Interviewer: The target is a cyclase from Bacteroidota: MRSFSSSNEFHIFNINKPKKIKMNVIIKVSMANYDAWKEEFDNHAERAAVCDESKTTVGKVDETSCIVMLYDVDMKGMQELMGSEFMITLSEKMQIVNDEMHSFAPLQP

The starting nanobody, numbered sequentially like the target, is: QLQLVESGGGLVQAGGSMRLSCAASRNVAGYYVGWHRQAPGKQRELVAKIFLTVPKYADSVKGRFTISRDNTKNTVYLQMNSLKVEDTAVYYCAAIPDFSIEYYWGQGTQVTVSS

In silico complex, binder last:
Amino acid sequence: MRSFSSSNEFHIFNINKPKKIKMNVIIKVSMANYDAWKEEFDNHAERAAVCDESKTTVGKVDETSCIVMLYDVDMKGMQELMGSEFMITLSEKMQIVNDEMHSFAPLQP
Amino acid sequence: QLQLVESGGGLVQAGGSMRLSCAASRNVAGYYVGWHRQAPGKQRELVAKIFLTVPKYADSVKGRFTISRDNTKNTVYLQMNSLKVEDTAVYYCAAIPDFSIEYYWGQGTQVTVSS
């Protein structure tokens, strides 16, 4: 909920909920074991649902790191997912760390 | 709204030690939490960060600084040993949720290392 208030100005009522922002995201990811991580990643329906999974690309770097490209990511939905108890527990178990993350707005004509 | 409050800064002689603390106003278990520093006339730079149990360090401080956390107190620590004059800076605590592009910042604490 948002509001504006001032004793000397018109009070602006609640602003609409923030618009969903879709971005392409590239991440350098570290984990304890790539094969175990990849199995969890490939089977994670909730993550697949907040992006265009048909374009999702994973490039293995070595047994403990990879590069992930996600497209048309619902950034707010993904942030909520990654903050969930399930994802925090999984990240701790598998020692998952996003070493770098870059996000960009979709290009406009 | 997450608030971060740094403490522990001050004056120390080269070769000395100092511990910084960053108290978070709520649980930051799913956040990347860390320390950045800004020396006069320089850009702010990452010093150390921790996610869950995994720390990462800038090359300039590896082996001298240790980041740690106490989740029961929502507090992150930076132990700074073998301090050098070039470590003189304002040190900022910073936190960012996973998959976020916006940091929460503390107010900063001055660390001054005298020769």

Designer: All structures and outcomes here are computed predictions, not laboratory measurements.

Interviewer: Weaker or stronger: the binder with Tyr32Trp and Phe51Val?

Designer: Much weaker, by prediction. In the parent, our best design so far, CDR1's Tyr32 rests against target Val97 and Asn98 and hydrogen-bonds to the latter's backbone. Phe51, in CDR2, only grazes target Ser91 and Ile96. The mutant cannot be placed reliably. Losing the tyrosine hydroxyl may matter, but either replacement could be responsible.

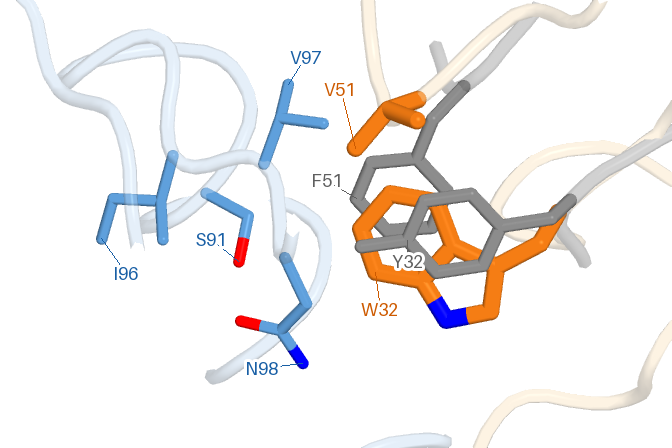
Tyr32Trp and Phe51Val on the parent's pose, with old side chains gray, new ones orange, and target Ser91, Ile96, Val97 and Asn98 blue. Throughout, dashed lines are the polar contacts of just the one model drawn; a bond that most other predictions lack is treated as absent in the text.

Interviewer: I'm thinking about Lys56Arg with Ile101Leu. Worth it?

Designer: Probably not; binding is predicted to fall. Lys56, in CDR2, lies against target Val97 and forms a salt bridge with Asp99, while CDR3's Ile101 brushes target Met23 and Met101. Arginine keeps the charge, but its broader tip may fit less well. Without a dependable mutant structure, that remains a guess.

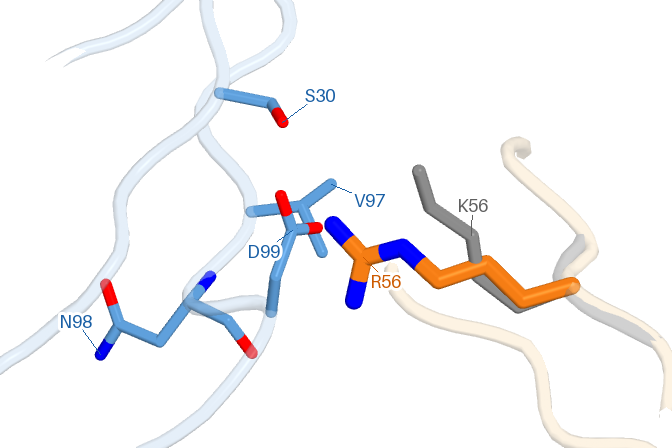
Lys56Arg on the parent's pose, near target Ser30, Val97 and Asp99.

Interviewer: Do Asp98Val and Phe99Arg leave affinity intact?

Designer: No, predicted affinity drops sharply. In CDR3, Asp98 touches target Met82 and hydrogen-bonds to target Asn98. Phe99 sits among the target's Ile27, Leu70, Met78, Met82 and Met101. No convincing pose emerges, plausibly because that greasy pocket suits a charge poorly, though valine also removes a hydrogen-bonding group.

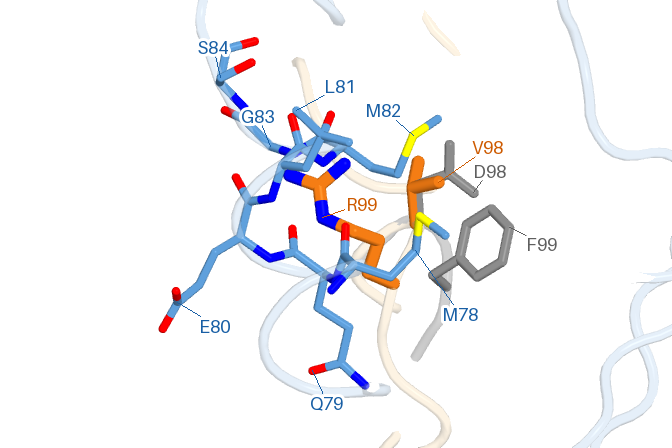
Asp98Val and Phe99Arg on the parent's pose, near target Met78, Gln79 and Met82.

Interviewer: True or false: with Phe99Ile alone, the binder no longer binds as well as the parent.

Designer: True, it is predicted to bind far less well, with no reliable pose. Isoleucine is hydrophobic too, so greasiness alone seems insufficient. The pocket probably needs the reach and flat shape of the phenyl ring.

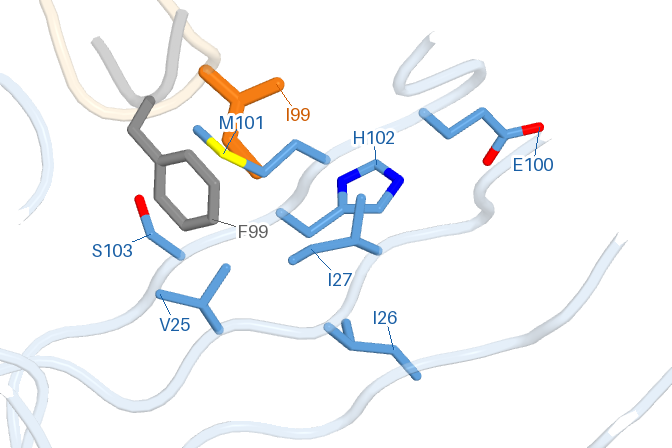
Phe99Ile on the parent's pose, near target Val25, Ile27 and Met101.

Interviewer: How's binding affected by Ile96Thr?

Designer: Very positively in the prediction, and this mutant becomes the parent. Neither residue at this CDR3 position makes lasting contact with the target. Elsewhere, binder Lys56 gains a hydrogen bond to target Ser30, and Phe99 reaches target Val25. The smaller, more polar threonine may let the loop settle differently, though the contacts don't show how.

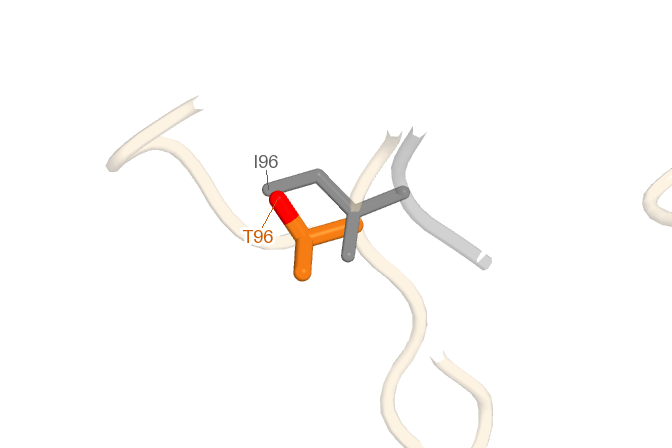
Ile96Thr, with no target residue close enough to draw.

Interviewer: Weaker or stronger with Asp98Asn and Ile101Leu?

Designer: Stronger, as modelled, so both carry forward. Where Ile101 leaned only on target Met101, leucine also meets Met23, His102 and Ser103. Binder residue 98 loses its charge and hydrogen bond, now merely skimming target Gln79, Met82 and Asn98. Leucine's wider packing is a tempting explanation, but it also appeared in an earlier losing pair, and neither replacement is isolated.

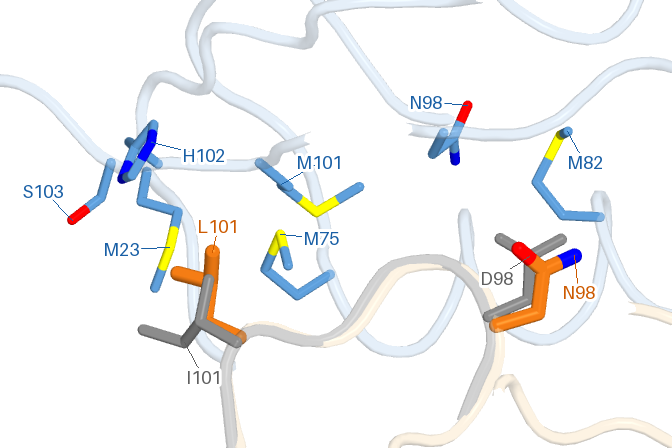
Asp98Asn and Ile101Leu, with target Met23, Met82, Asn98, Met101, His102 and Ser103.

Interviewer: Is Leu101Glu worth making?

Designer: Not for binding; little change is expected, and leucine stays. Glutamate gives up packing against target Met23 and Met101, keeps His102 and Ser103, and hydrogen-bonds to Ser103's side chain and backbone. The polar gains appear to offset the hydrophobic losses.

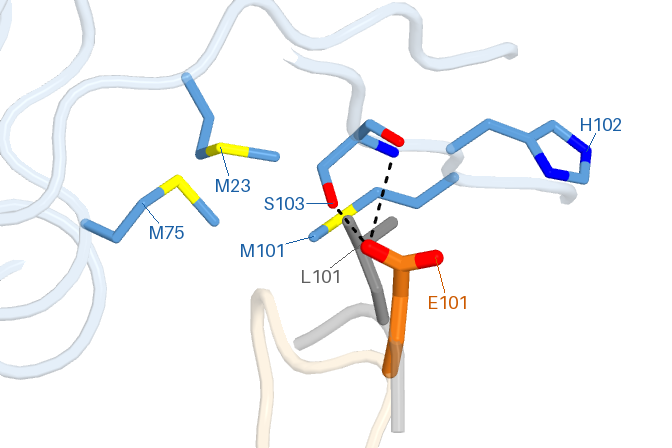
Leu101Glu, with target Met23, Met101, His102 and Ser103.

Interviewer: Is affinity intact after Lys49Tyr and Asn98Thr?

Designer: No, computed affinity drops. CDR2's Lys49 hydrogen-bonds to the backbone of target Asn98 and Asp99, whereas tyrosine bonds only to Asp99. Thr98 settles against target Met82, and binder Phe51 picks up target Val97. Those gains may not repay the lost backbone bonds, though threonine could share the blame.

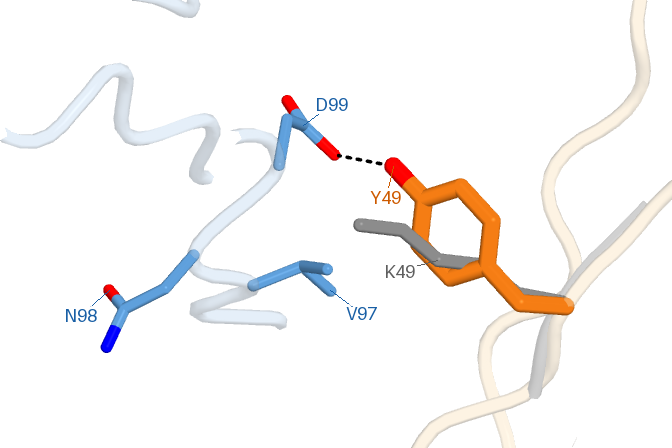
Lys49Tyr, with target Val97, Asn98 and Asp99.

Interviewer: True or false: Leu52Arg leaves the binder weaker than the parent.

Designer: True, and the predicted loss is large. Like leucine, arginine at this CDR2 position lies against the target helix at Ile88 and Glu92, and it even adds a salt bridge to Glu92. Binder Leu101 does lose target Met23, but the contacts don't explain so steep a fall.

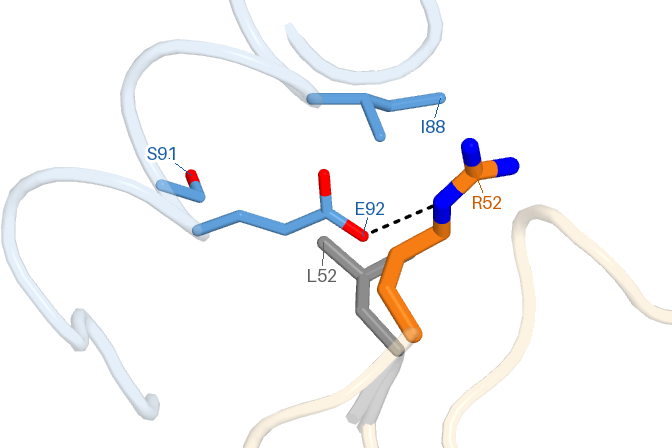
Leu52Arg, with target Ile88, Ser91 and Glu92.

Interviewer: How do Lys49Asn and Lys56Tyr affect binding?

Designer: Very negatively, the prediction says, with no trustworthy pose. The parent's Lys49 holds the target backbone at Asn98 and Asp99, while Lys56 bonds to target Ser30 and pairs with Asp99. Removing both positive charges beside that acidic residue probably undoes this polar network.

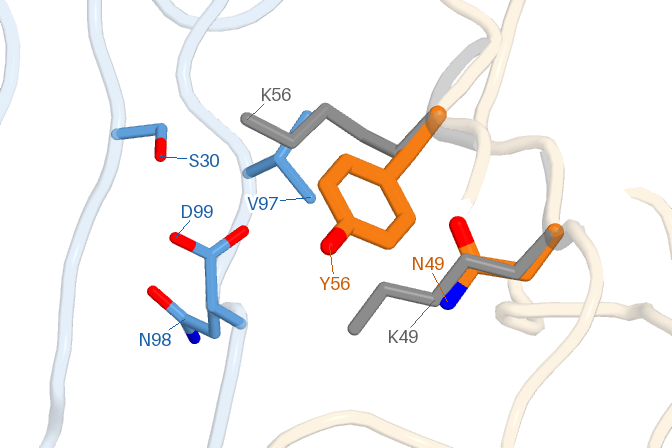
Lys49Asn and Lys56Tyr on the parent's pose, near target Ser30, Asn98 and Asp99.

Interviewer: Weaker or stronger: the binder with Leu101Pro?

Designer: Weaker, by prediction. Leucine's packing against target Met23, Met101, His102 and Ser103 gives way to glancing contact with Gln79 and Met101. Proline has less reach and restricts the backbone, and either could cost the loop its fit.

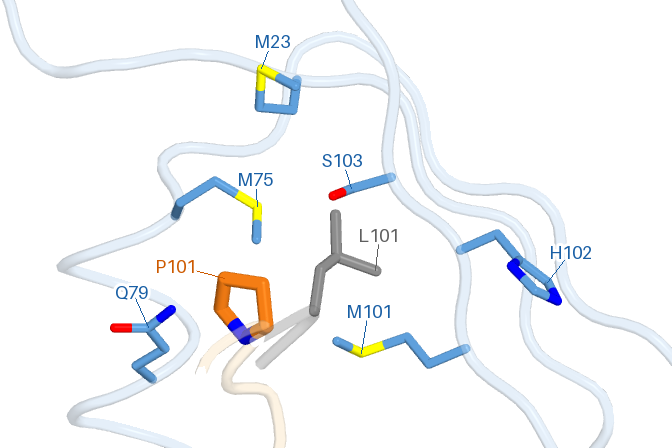
Leu101Pro, with target Met23, Gln79, Met101, His102 and Ser103.

Interviewer: What about Phe51Gly with Lys56Arg? Worth it?

Designer: Probably not; binding is predicted to fall steeply, and the mutant's placement is uncertain. Phe51 hardly reaches target Ser91 and Ile96, but glycine could loosen CDR2. Arginine may disturb lysine's bonds to target Ser30 and Asp99. It has now featured in two losing pairs, though never alone.

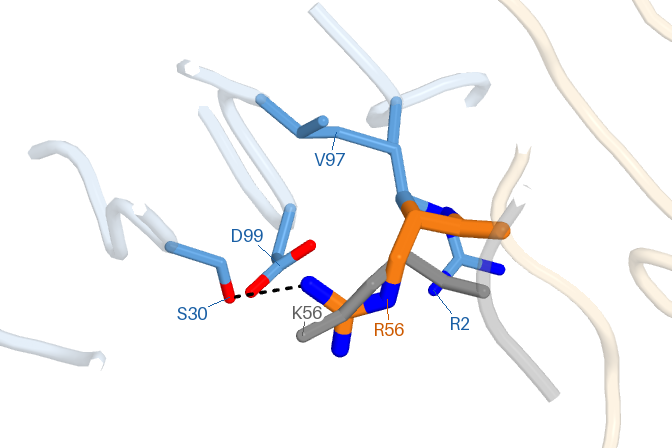
Lys56Arg, with target Arg2, Ser30, Val97 and Asp99.

Interviewer: Do Phe99Tyr and Leu101Val preserve affinity?

Designer: No, modelled affinity drops a long way. Tyr99 keeps the backbone hydrogen bond to target Gln79 but loses packing with Leu70, Val73, Met75 and Gln79. The shorter Val101 just brushes target Met101 and Ser103. A hydroxyl may be unwelcome in the oily pocket, but both positions lose contact.

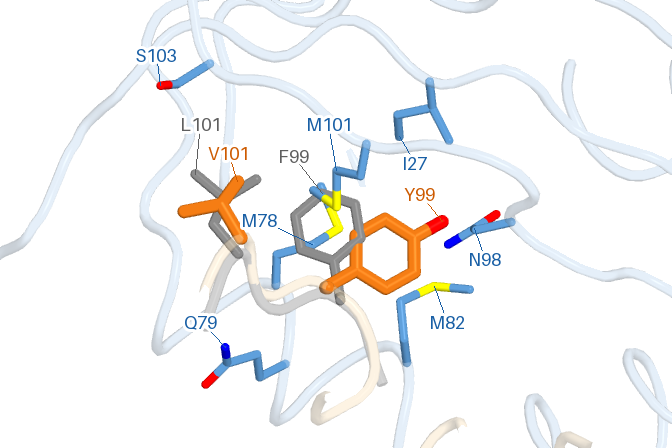
Phe99Tyr and Leu101Val, with target Ile27, Met78, Gln79, Met82, Met101 and Ser103.

Interviewer: True or false: with Tyr32Val and Ser100Val, binding falls short of the parent's.

Designer: True, far short in the prediction, and no clear pose results. Valine probably cannot reproduce Tyr32's packing or its hydrogen bond to the backbone of target Asn98. Ser100, in CDR3, only skims target Gln79 and Met101, though a branched residue there might distort the loop.

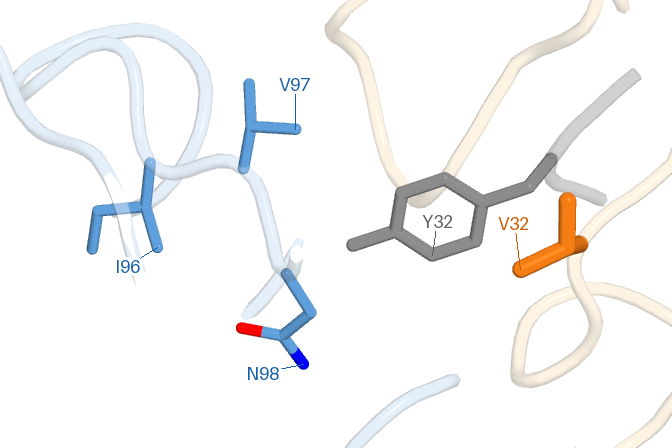
Tyr32Val, with target Ile96, Val97 and Asn98.

Interviewer: How's binding affected by Ala29Gly and Leu52Val?

Designer: It isn't, really, as computed, so the parent stays. Residue 29, in CDR1, has no persistent target contact either way. Val52 still meets target Ile88 and Glu92, and binder Phe51 now rests on target Ser91. A smaller hydrophobic side chain seems adequate against this helix.

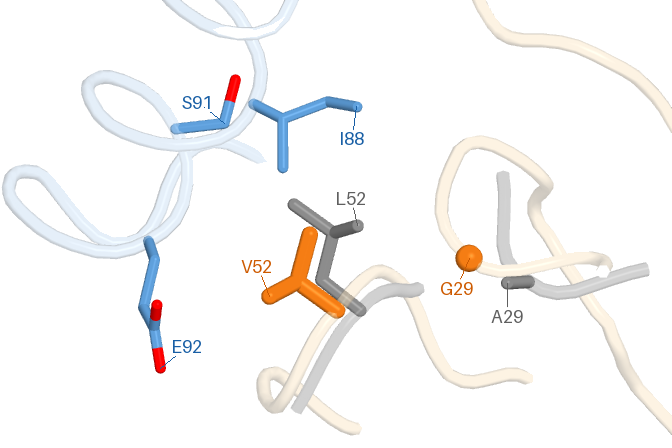
Ala29Gly and Leu52Val, with target Ile88, Ser91 and Glu92.

Interviewer: Weaker or stronger with Val54Ile and Phe99His?

Designer: Much weaker is the prediction, without a credible pose. CDR2's Val54 lies against target Gln95 and Val97, where isoleucine adds bulk. Histidine keeps a ring at binder position 99, but a smaller, more polar one, probably ill suited to the methionine-rich pocket. Their effects cannot be separated.

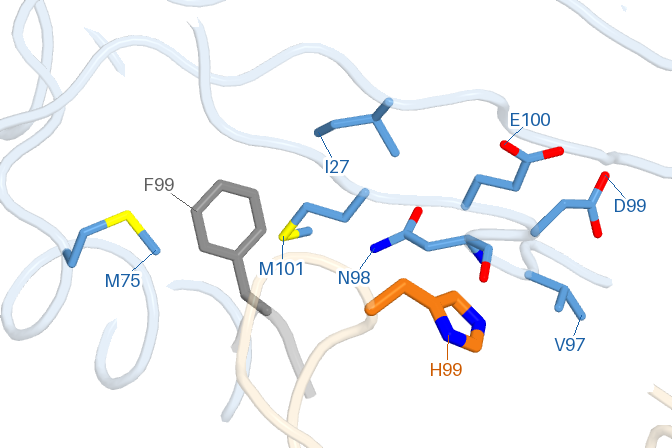
Phe99His on the parent's pose, near target Ile27, Met75 and Met101.

Interviewer: Would Thr53Ser with Leu101Phe be worthwhile?

Designer: Probably, yes. A gain in binding is predicted, making this the parent. In CDR2, Ser53 keeps threonine's hydrogen bond to target Glu92 and adds one through its own backbone. Phe101 retains leucine's partners and extends to target Met75, plausibly thanks to its larger surface. Either replacement, or both, could supply the gain.

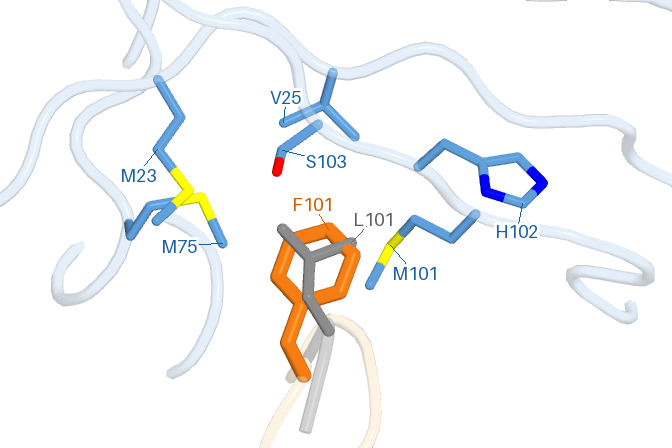
Leu101Phe, with target Met23, Met75, Met101, His102 and Ser103.

Interviewer: Do Lys56His and Phe99Asn leave affinity intact?

Designer: No, expected affinity drops heavily, and the binder cannot be placed with confidence. Histidine, shorter and mostly neutral, is unlikely to maintain Lys56's salt bridge to target Asp99. Asparagine offers a small polar amide where Phe99 filled the hydrophobic pocket. Both are plausible causes.

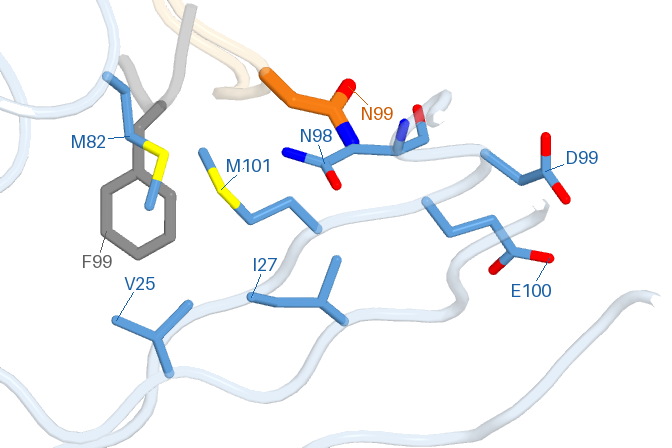
Phe99Asn on the parent's pose, near target Val25, Ile27, Met82 and Met101.

Interviewer: Which design ranks highest overall?

Designer: The one carrying Thr53Ser, Ile96Thr, Asp98Asn and Ile101Phe, predicted to bind far better than the start, with a confidently modelled interface: QLQLVESGGGLVQAGGSMRLSCAASRNVAGYYVGWHRQAPGKQRELVAKIFLSVPKYADSVKGRFTISRDNTKNTVYLQMNSLKVEDTAVYYCAATPNFSFEYYWGQGTQVTVSS

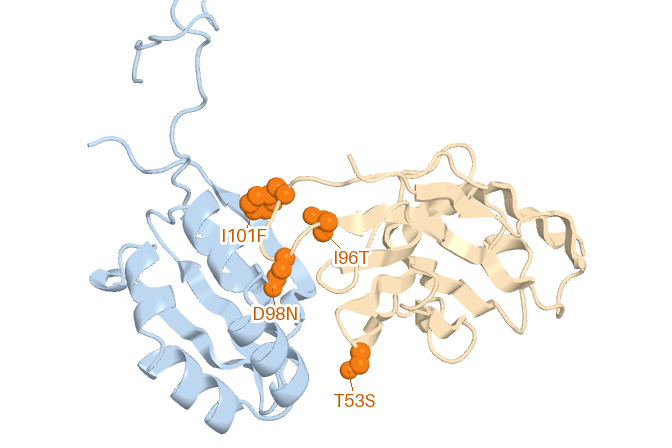
The final complex, target pale blue and binder pale orange, with side chains that differ from the start as orange spheres.

Interviewer: So what does this target want from a binder?

Designer: The predictions favor phenylalanine at binder position 99, in the pocket lined by target Val25, Ile27, Leu70, Val73 and several methionines. Beside it they favor a large hydrophobic residue at 101, although hydrogen-bonding glutamate matches leucine. Threonine at 96 gives the clearest single gain, apparently indirectly.

Around target residues 97 to 99, they favor keeping binder Tyr32 and Lys49 for backbone hydrogen bonds, Val54 for packing and Lys56 for its salt bridge, though that evidence comes from paired replacements. Against the target helix, they favor leucine or valine at binder position 52, and a small hydroxyl residue at 53 bonding to target Glu92.

They argue against arginine at binder position 52, proline at 101, giving up either lysine, and anything smaller or more polar in place of Phe99.